Interviewer: The target is a Streptococcus esterase, possibly just one domain of it: MRKTKKIHLIGDSLFARNEGYDKPAIETFLLKKDPQLIIYNSSVAGDATKDVLNRMSAILSVERCDQVIILIGTNDLALNKQVPLPEFQENLLKIIMSLKEKYPANQITFLSPSPVDEEKQHYRNNRLIENYAKIIMTVSQKEECHFVNLYQLFLEAANQTSLSQLLEGSLDDGLHFGSSGYSLLADMILEQL

The starting binder is a nanobody: QVQLVESGGGLVQPGGSLRLSCAASRSIFFLSDMGWYRQAPGKERESVASHTPGDRTDYADSVKGRFTISRDNAKNTVYLQMNSLKPEDTAVYYCTTDNEFTGRQSWGQGTQVTVSS

Backbone model:
Amino acid sequence: MRKTKKIHLIGDSLFARNEGYDKPAIETFLLKKDPQLIIYNSSVAGDATKDVLNRMSAILSVERCDQVIILIGTNDLALNKQVPLPEFQENLLKIIMSLKEKYPANQITFLSPSPVDEEKQHYRNNRLIENYAKIIMTVSQKEECHFVNLYQLFLEAANQTSLSQLLEGSLDDGLHFGSSGYSLLADMILEQL
Amino acid sequence: QVQLVESGGGLVQPGGSLRLSCAASRSIFFLSDMGWYRQAPGKERESVASHTPGDRTDYADSVKGRFTISRDNAKNTVYLQMNSLKPEDTAVYYCTTDNEFTGRQSWGQGTQVTVSS
Repeated sequence: MRKTKKIHLIGDSLFARNEGYDKPAIETFLLKKDPQLIIYNSSVAGDATKDVLNRMSAILSVERCDQVIILIGTNDLALNKQVPLPEFQENLLKIIMSLKEKYPANQITFLSPSPVDEEKQHYRNNRLIENYAKIIMTVSQKEECHFVNLYQLFLEAANQTSLSQLLEGSLDDGLHFGSSGYSLLADMILEQL
Repeated sequence: QVQLVESGGGLVQPGGSLRLSCAASRSIFFLSDMGWYRQAPGKERESVASHTPGDRTDYADSVKGRFTISRDNAKNTVYLQMNSLKPEDTAVYYCTTDNEFTGRQSWGQGTQVTVSS
């Protein structure tokens, strides 16, 4: 039996939505795969990097965990409320510097945003996602944090099933995950522990 | 991290066969590169065989034609079928994963293979 681990999830609707479960779907899938995992979730639907920064004191007040997992940027890149790339980069650095007051870099992991179904998405396209993912990668790696290329991972998984199956969340918006997408995300998070 | 558990090692006579198994703890297995390395006493680890998600396999020249790597995604398991074993194949065999999307690499604890009269 593995040792009990604690994780702190920070992000937007991809970490916050219940998708019909009695708790956030990502927590449901994580606990199915590791029932002894302890999860703290500071995610808020709709958040961009500036919103995470505004809540940083509350985030840092959470009990110390073994890993902090950040999934943010999906709202920053959206055309209708876009945070420009230079501001996005600056916000990411501020988030990292704040987290480093509590955690060494090797306990901080950034996930890139995931791909979208462009036939259903009006405010996001995969080129935008790729550009913002590159900024997350560059900043996190320069600061010696871990980086997971969720964008490319979901695209590779889609070659073996389909993007629509991964993104069949209840909103049917070409963005939010269904069960297979959340199962894949949970596996990725557990690999960081 | 993905935990890897090797099994199937043991003592075998020259010319014999063994099948090594490596079970992964997580379902991400199908997107990882999987491989087998071996280390004989006093030598550095060397690659033996590898298997990619796209089903490409590569083998060390010393084992081509004798060893076969395969994977079973439903069981999150990779296999190494070792035929026509020689004393030179005696080593600890390690299973590995390498996930390019996370930069994470995992190694098992190893299983001993001894080829001796």

How does it sit?

Designer: The prediction cannot place it reliably on the esterase. Every structure and every effect on binding here is calculated, not measured. Numbering runs sequentially along each chain, without an antibody scheme.

Interviewer: What happens with R26K and S27R, in the binder's CDR1?

Designer: The candidate ranks about the same. One mutation keeps a positive charge and the other adds one, but the pose stays uncertain, so there are no contacts to interpret. The starting design remains the current lead.

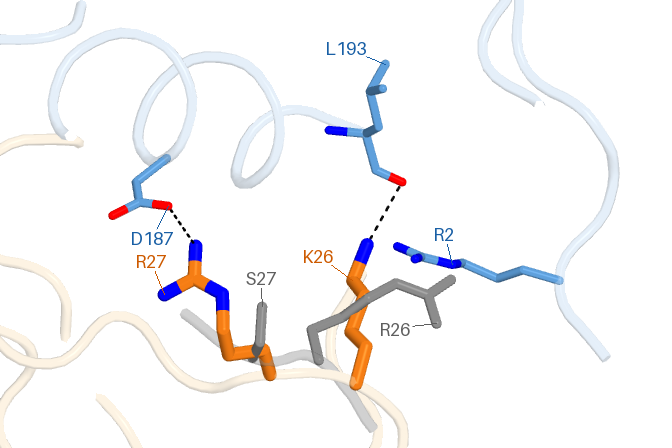
R26K and S27R near the target's Arg2, Asp187 and Leu193, with the old binder overlaid on the new pose, old side chains gray, new ones orange and target residues blue. In every panel, a dashed line is a polar contact in that particular model; only those that persist from model to model count as bonds in the text.

Interviewer: And F30L in CDR1 with N99F in CDR3?

Designer: That ranks worse and is dropped. A ring leaves one loop and replaces an amide in the other, but with neither design reliably placed, contacts cannot explain the result.

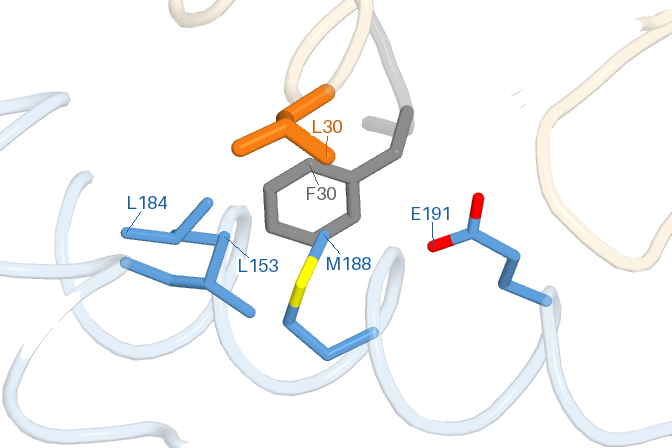
F30L near the target's Leu153, Leu184 and Met188, with the old binder overlaid on the new pose.

Interviewer: What about S32H in CDR1 and P53H in CDR2?

Designer: A predicted gain, making this the current lead. A defined pose emerges, with His32 hydrogen-bonding to the target's Glu191 and His53 resting against its Glu156. Histidine can donate a hydrogen bond to a carboxylate, which may suit these acidic helices, though the mutations' shares cannot be separated.

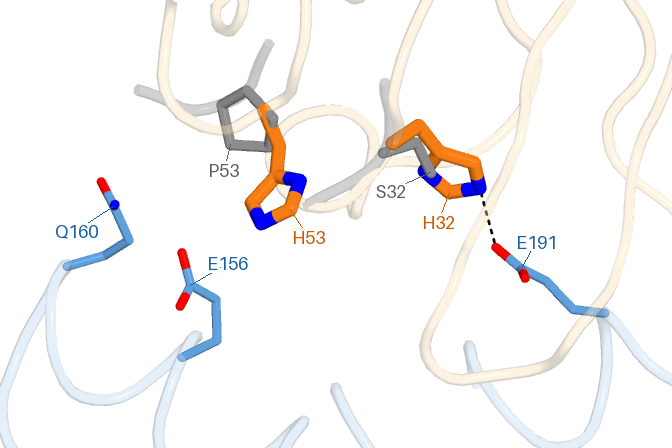
S32H and P53H with the target's Glu156, Gln160 and Glu191.

Interviewer: How do G54R in CDR2 and G103F in CDR3 fare?

Designer: They rank better, and both are kept. Neither glycine makes a lasting contact, whereas Arg54 forms a salt bridge with the target's Glu156 and Phe103 lies against its Met137 and Phe147. The binder's His53 also gains a hydrogen bond to Glu156, while its Arg104 leaves the target's Gln192. Charge pairing and hydrophobic burial could both contribute.

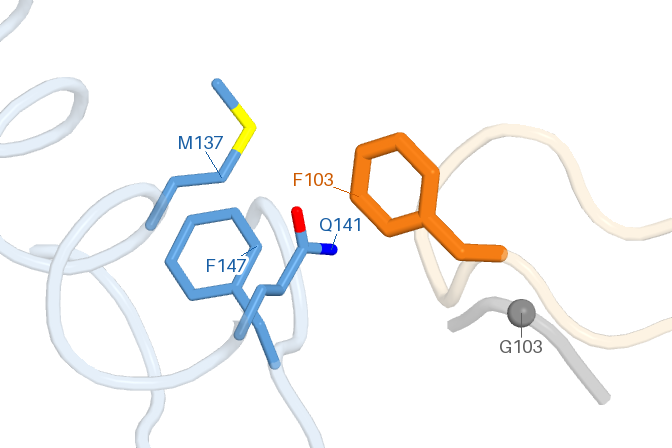
G103F with the target's Met137, Gln141 and Phe147.

Interviewer: Suppose the binder takes L31E in CDR1 and T102S in CDR3.

Designer: The predicted loss is large, so the lead stays. In the lead, Leu31 touches the target's Leu153 and Glu156, and Thr102 its Val148 and Met188; now the whole pose becomes uncertain. A negative charge beside Glu156 is a plausible cause, though serine also gives up a methyl group.

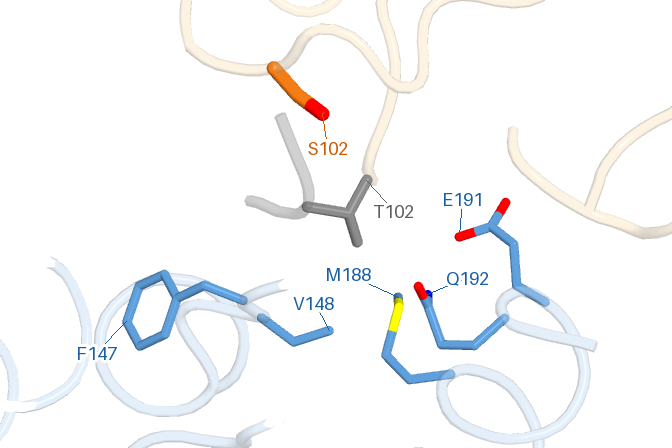
T102S overlaid on the earlier pose, near the target's Val148, Met188 and Gln192.

Interviewer: What of R26F in CDR1 with F103W?

Designer: This candidate ranks worse and is set aside. Phe26 loses the arginine's contact with the target's Leu190, while Trp103 still meets its Met137 and Phe147. The binder's Gln1 also loses a backbone hydrogen bond to the target's Glu191, and its Ile28 leaves Met188. That edge may be loosening, but neither mutation is isolated.

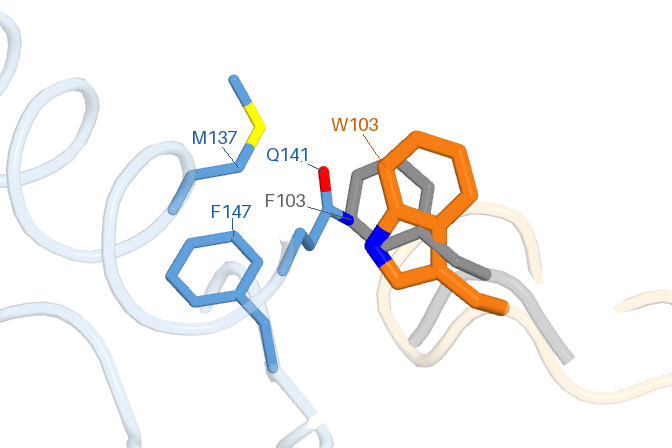
F103W with the target's Met137, Gln141 and Phe147.

Interviewer: And L31F together with F101M in CDR3?

Designer: It ranks far worse, and neither is kept. Phe31 retains the target's Leu153 but trades Glu156 for Met188, and the binder's His53 loses its hold on Glu156. Met101 preserves the phenylalanine's backbone hydrogen bond to the target's Asn149 and its contacts with Gln152, Leu153 and Glu156. A flexible chain may fill that site less well than a ring, though either mutation could be responsible.

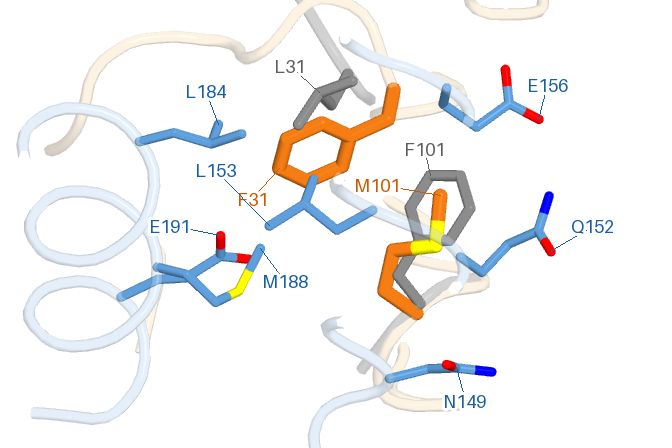
F101M and L31F with the target's Asn149, Gln152, Leu153, Glu156 and Met188.

Interviewer: What does F101N do alone?

Designer: It brings a large predicted loss, so Phe101 stays. Asn101 keeps the backbone bond and even hydrogen-bonds to the target's Glu156. However, the binder's His53 no longer nestles against Glu156, its Asn99 loses a hydrogen bond to Glu191, and its Thr102 leaves Val148. I infer that a small polar group cannot replace the ring's fit against the helix.

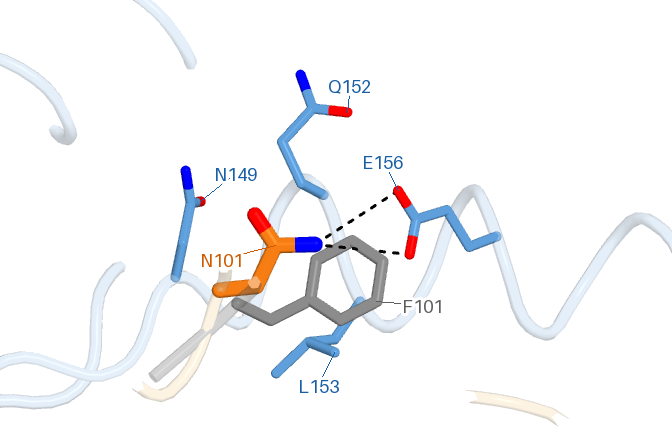
F101N with the target's Asn149, Gln152, Leu153 and Glu156.

Interviewer: How about F103D?

Designer: That ranks worse and is discarded. Asp103 gives up the target's Met137 and Phe147 for a hydrogen bond and contact with its His146, while the binder's Arg104 regains Gln192. These apparently do not make up for uncovering the hydrophobic patch.

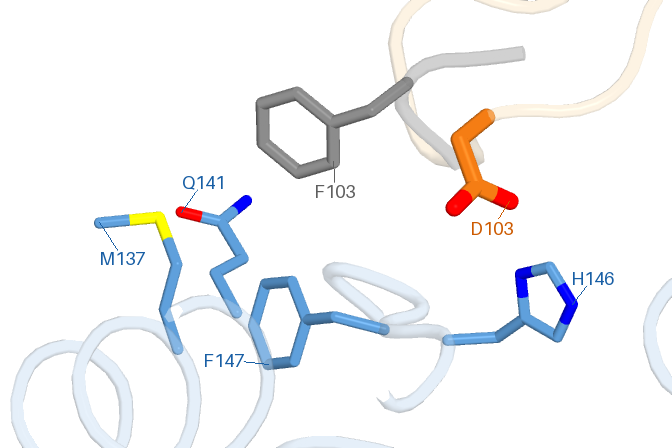
F103D with the target's Met137, His146 and Phe147.

Interviewer: What comes of N99M and T102H, both in CDR3?

Designer: A large predicted loss, leaving the lead unchanged. The binder no longer settles into a dependable position. Methionine cannot reproduce Asn99's hydrogen bond to the target's Glu191, and histidine may crowd the space Thr102 occupies by its Val148 and Met188. Either could matter.

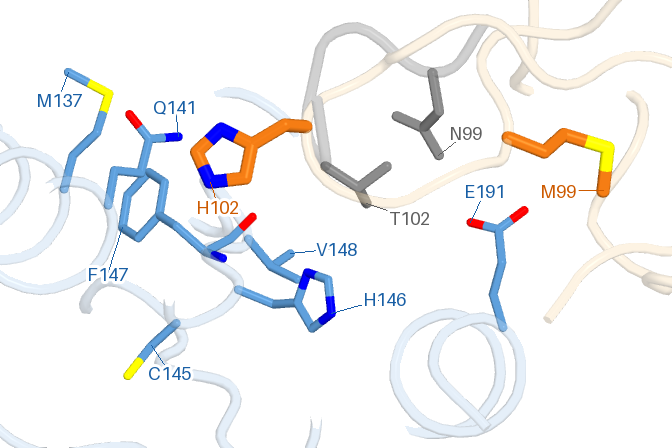
T102H and N99M overlaid on the earlier pose, near the target's Phe147, Val148 and Glu191.

Interviewer: And I28L in CDR1?

Designer: It ranks better and becomes the current lead. Like the isoleucine, Leu28 touches the target's Asp187 and Met188, but it also reaches Leu184, and its backbone hydrogen-bonds to Glu191. The residues are isomers, so moving the branch point probably improves the fit along this helix.

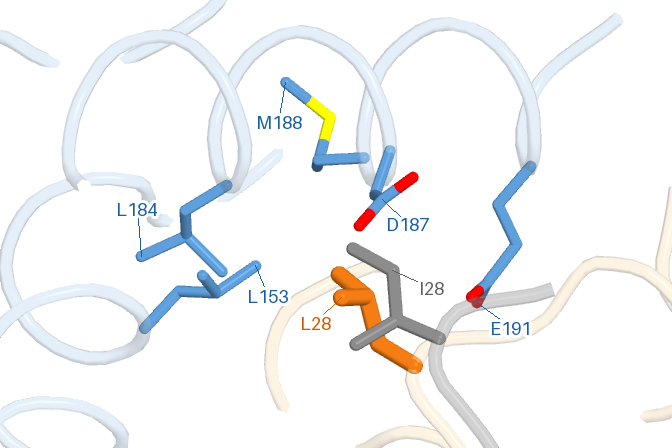
I28L with the target's Leu184, Asp187, Met188 and Glu191.

Interviewer: What about D98Y in CDR3 with T102S?

Designer: The pair gives a predicted gain and is carried forward. Neither Asp98 nor Tyr98 holds a target contact. Thr102 leans on the target's Val148 and Gln192 in the preceding lead, whereas Ser102 only grazes that area. The binder's Ser27 gains a hydrogen bond to the target's Asp187, and Leu28 now rests against Glu191, giving up its backbone bond there and its Leu184 contact. These shifts do not clearly explain the gain. Serine's tolerance here does suggest that L31E drives the earlier loss.

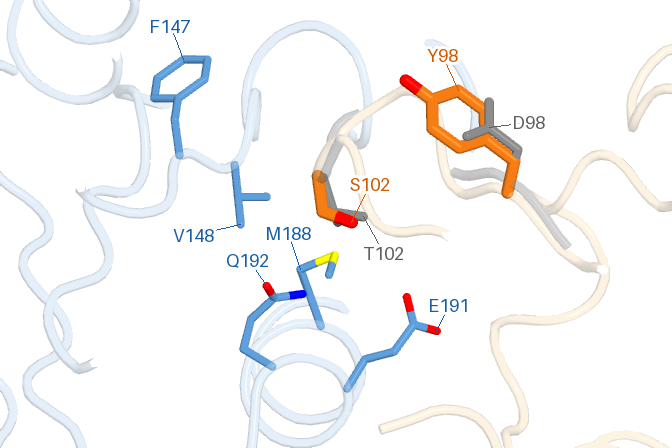
T102S and D98Y with the target's Phe147, Val148, Glu191 and Gln192.

Interviewer: How does the binder respond to F30R with L31F?

Designer: Its ranking is essentially unchanged, so the lead stands. Phe30 lies against the target's Ala157 and Gln160, while Arg30 hydrogen-bonds to Gln160 instead. Phe31 keeps the leucine's contacts and adds the target's Ala157 and Leu184. The effects may cancel, or both positions may be tolerant, which would implicate F101M in the earlier pairing with L31F.

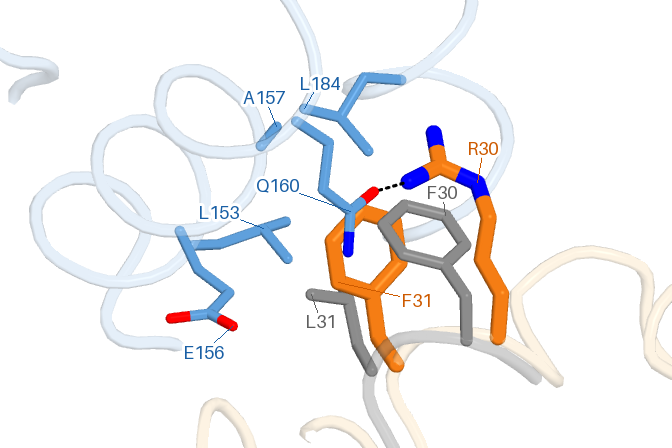
L31F and F30R with the target's Leu153, Glu156, Ala157, Gln160 and Leu184.

Interviewer: And D58N in CDR2?

Designer: There is no appreciable predicted change, and it is not adopted. Neither residue engages the target, so removing this charge presumably matters little to the interface.

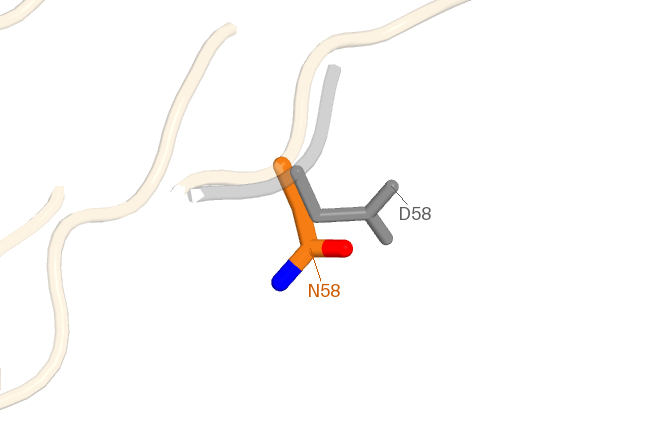
D58N, with no target residue close enough to be drawn.

Interviewer: What happens with R26K and F101W?

Designer: The candidate ranks worse and is not kept. Lys26, like the arginine, only brushes the target's Leu190 and Glu191. Trp101 keeps the phenylalanine's partners, and the binder's Ser102 gains contact with the target's Val148. The contacts do not explain the loss; the larger ring may fit less well, but it is not tested alone.

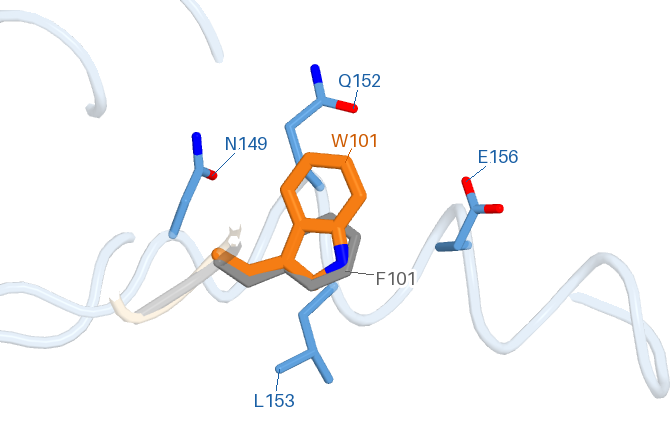
F101W with the target's Asn149, Gln152, Leu153 and Glu156.

Interviewer: Which design is best overall?

Designer: The one carrying I28L, S32H, P53H, G54R, D98Y, T102S and G103F. It ranks far better than the start, with a confidently predicted interface.

Its sequence is: QVQLVESGGGLVQPGGSLRLSCAASRSLFFLHDMGWYRQAPGKERESVASHTHRDRTDYADSVKGRFTISRDNAKNTVYLQMNSLKPEDTAVYYCTTYNEFSFRQSWGQGTQVTVSS

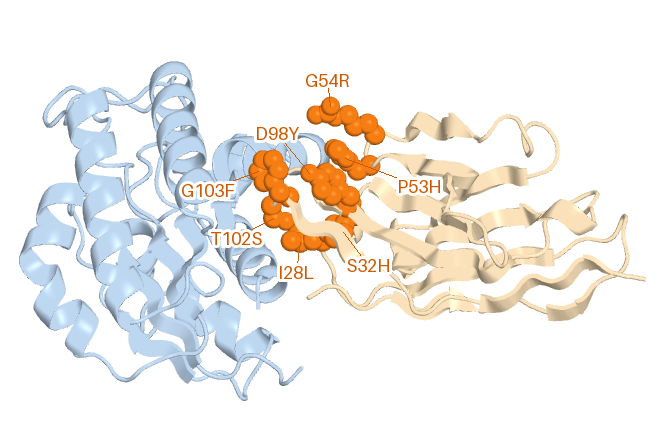
The whole final complex, target pale blue and binder pale orange, with side chains that differ from the start as orange spheres.

Interviewer: So what does this target want from a binder?

Designer: The predictions favor hydrophobic contacts flanked by partners for its acidic residues. The binder's Phe101 lies against the target's Gln152, Leu153 and Glu156, with its backbone bonded to Asn149, and Phe103 covers Met137 and Phe147. Leucine suits binder position 28, beside the target's Met188, and position 31 appears to accept leucine or phenylalanine against Leu153.

Around these, the favored design offers hydrogen-bond donors and positive charge: His53 and Arg54 for the target's Glu156, His32 and Asn99 for its Glu191, and Ser27 for its Asp187. A small residue seems to suit binder position 102.

Avoid trading the binder's phenylalanines at 101 and 103 for small polar residues, even when a new hydrogen bond appears. The evidence from paired mutations is less certain, but it argues against an acid at 31, bulk at 102, methionine at 101, and tryptophan in place of either ring.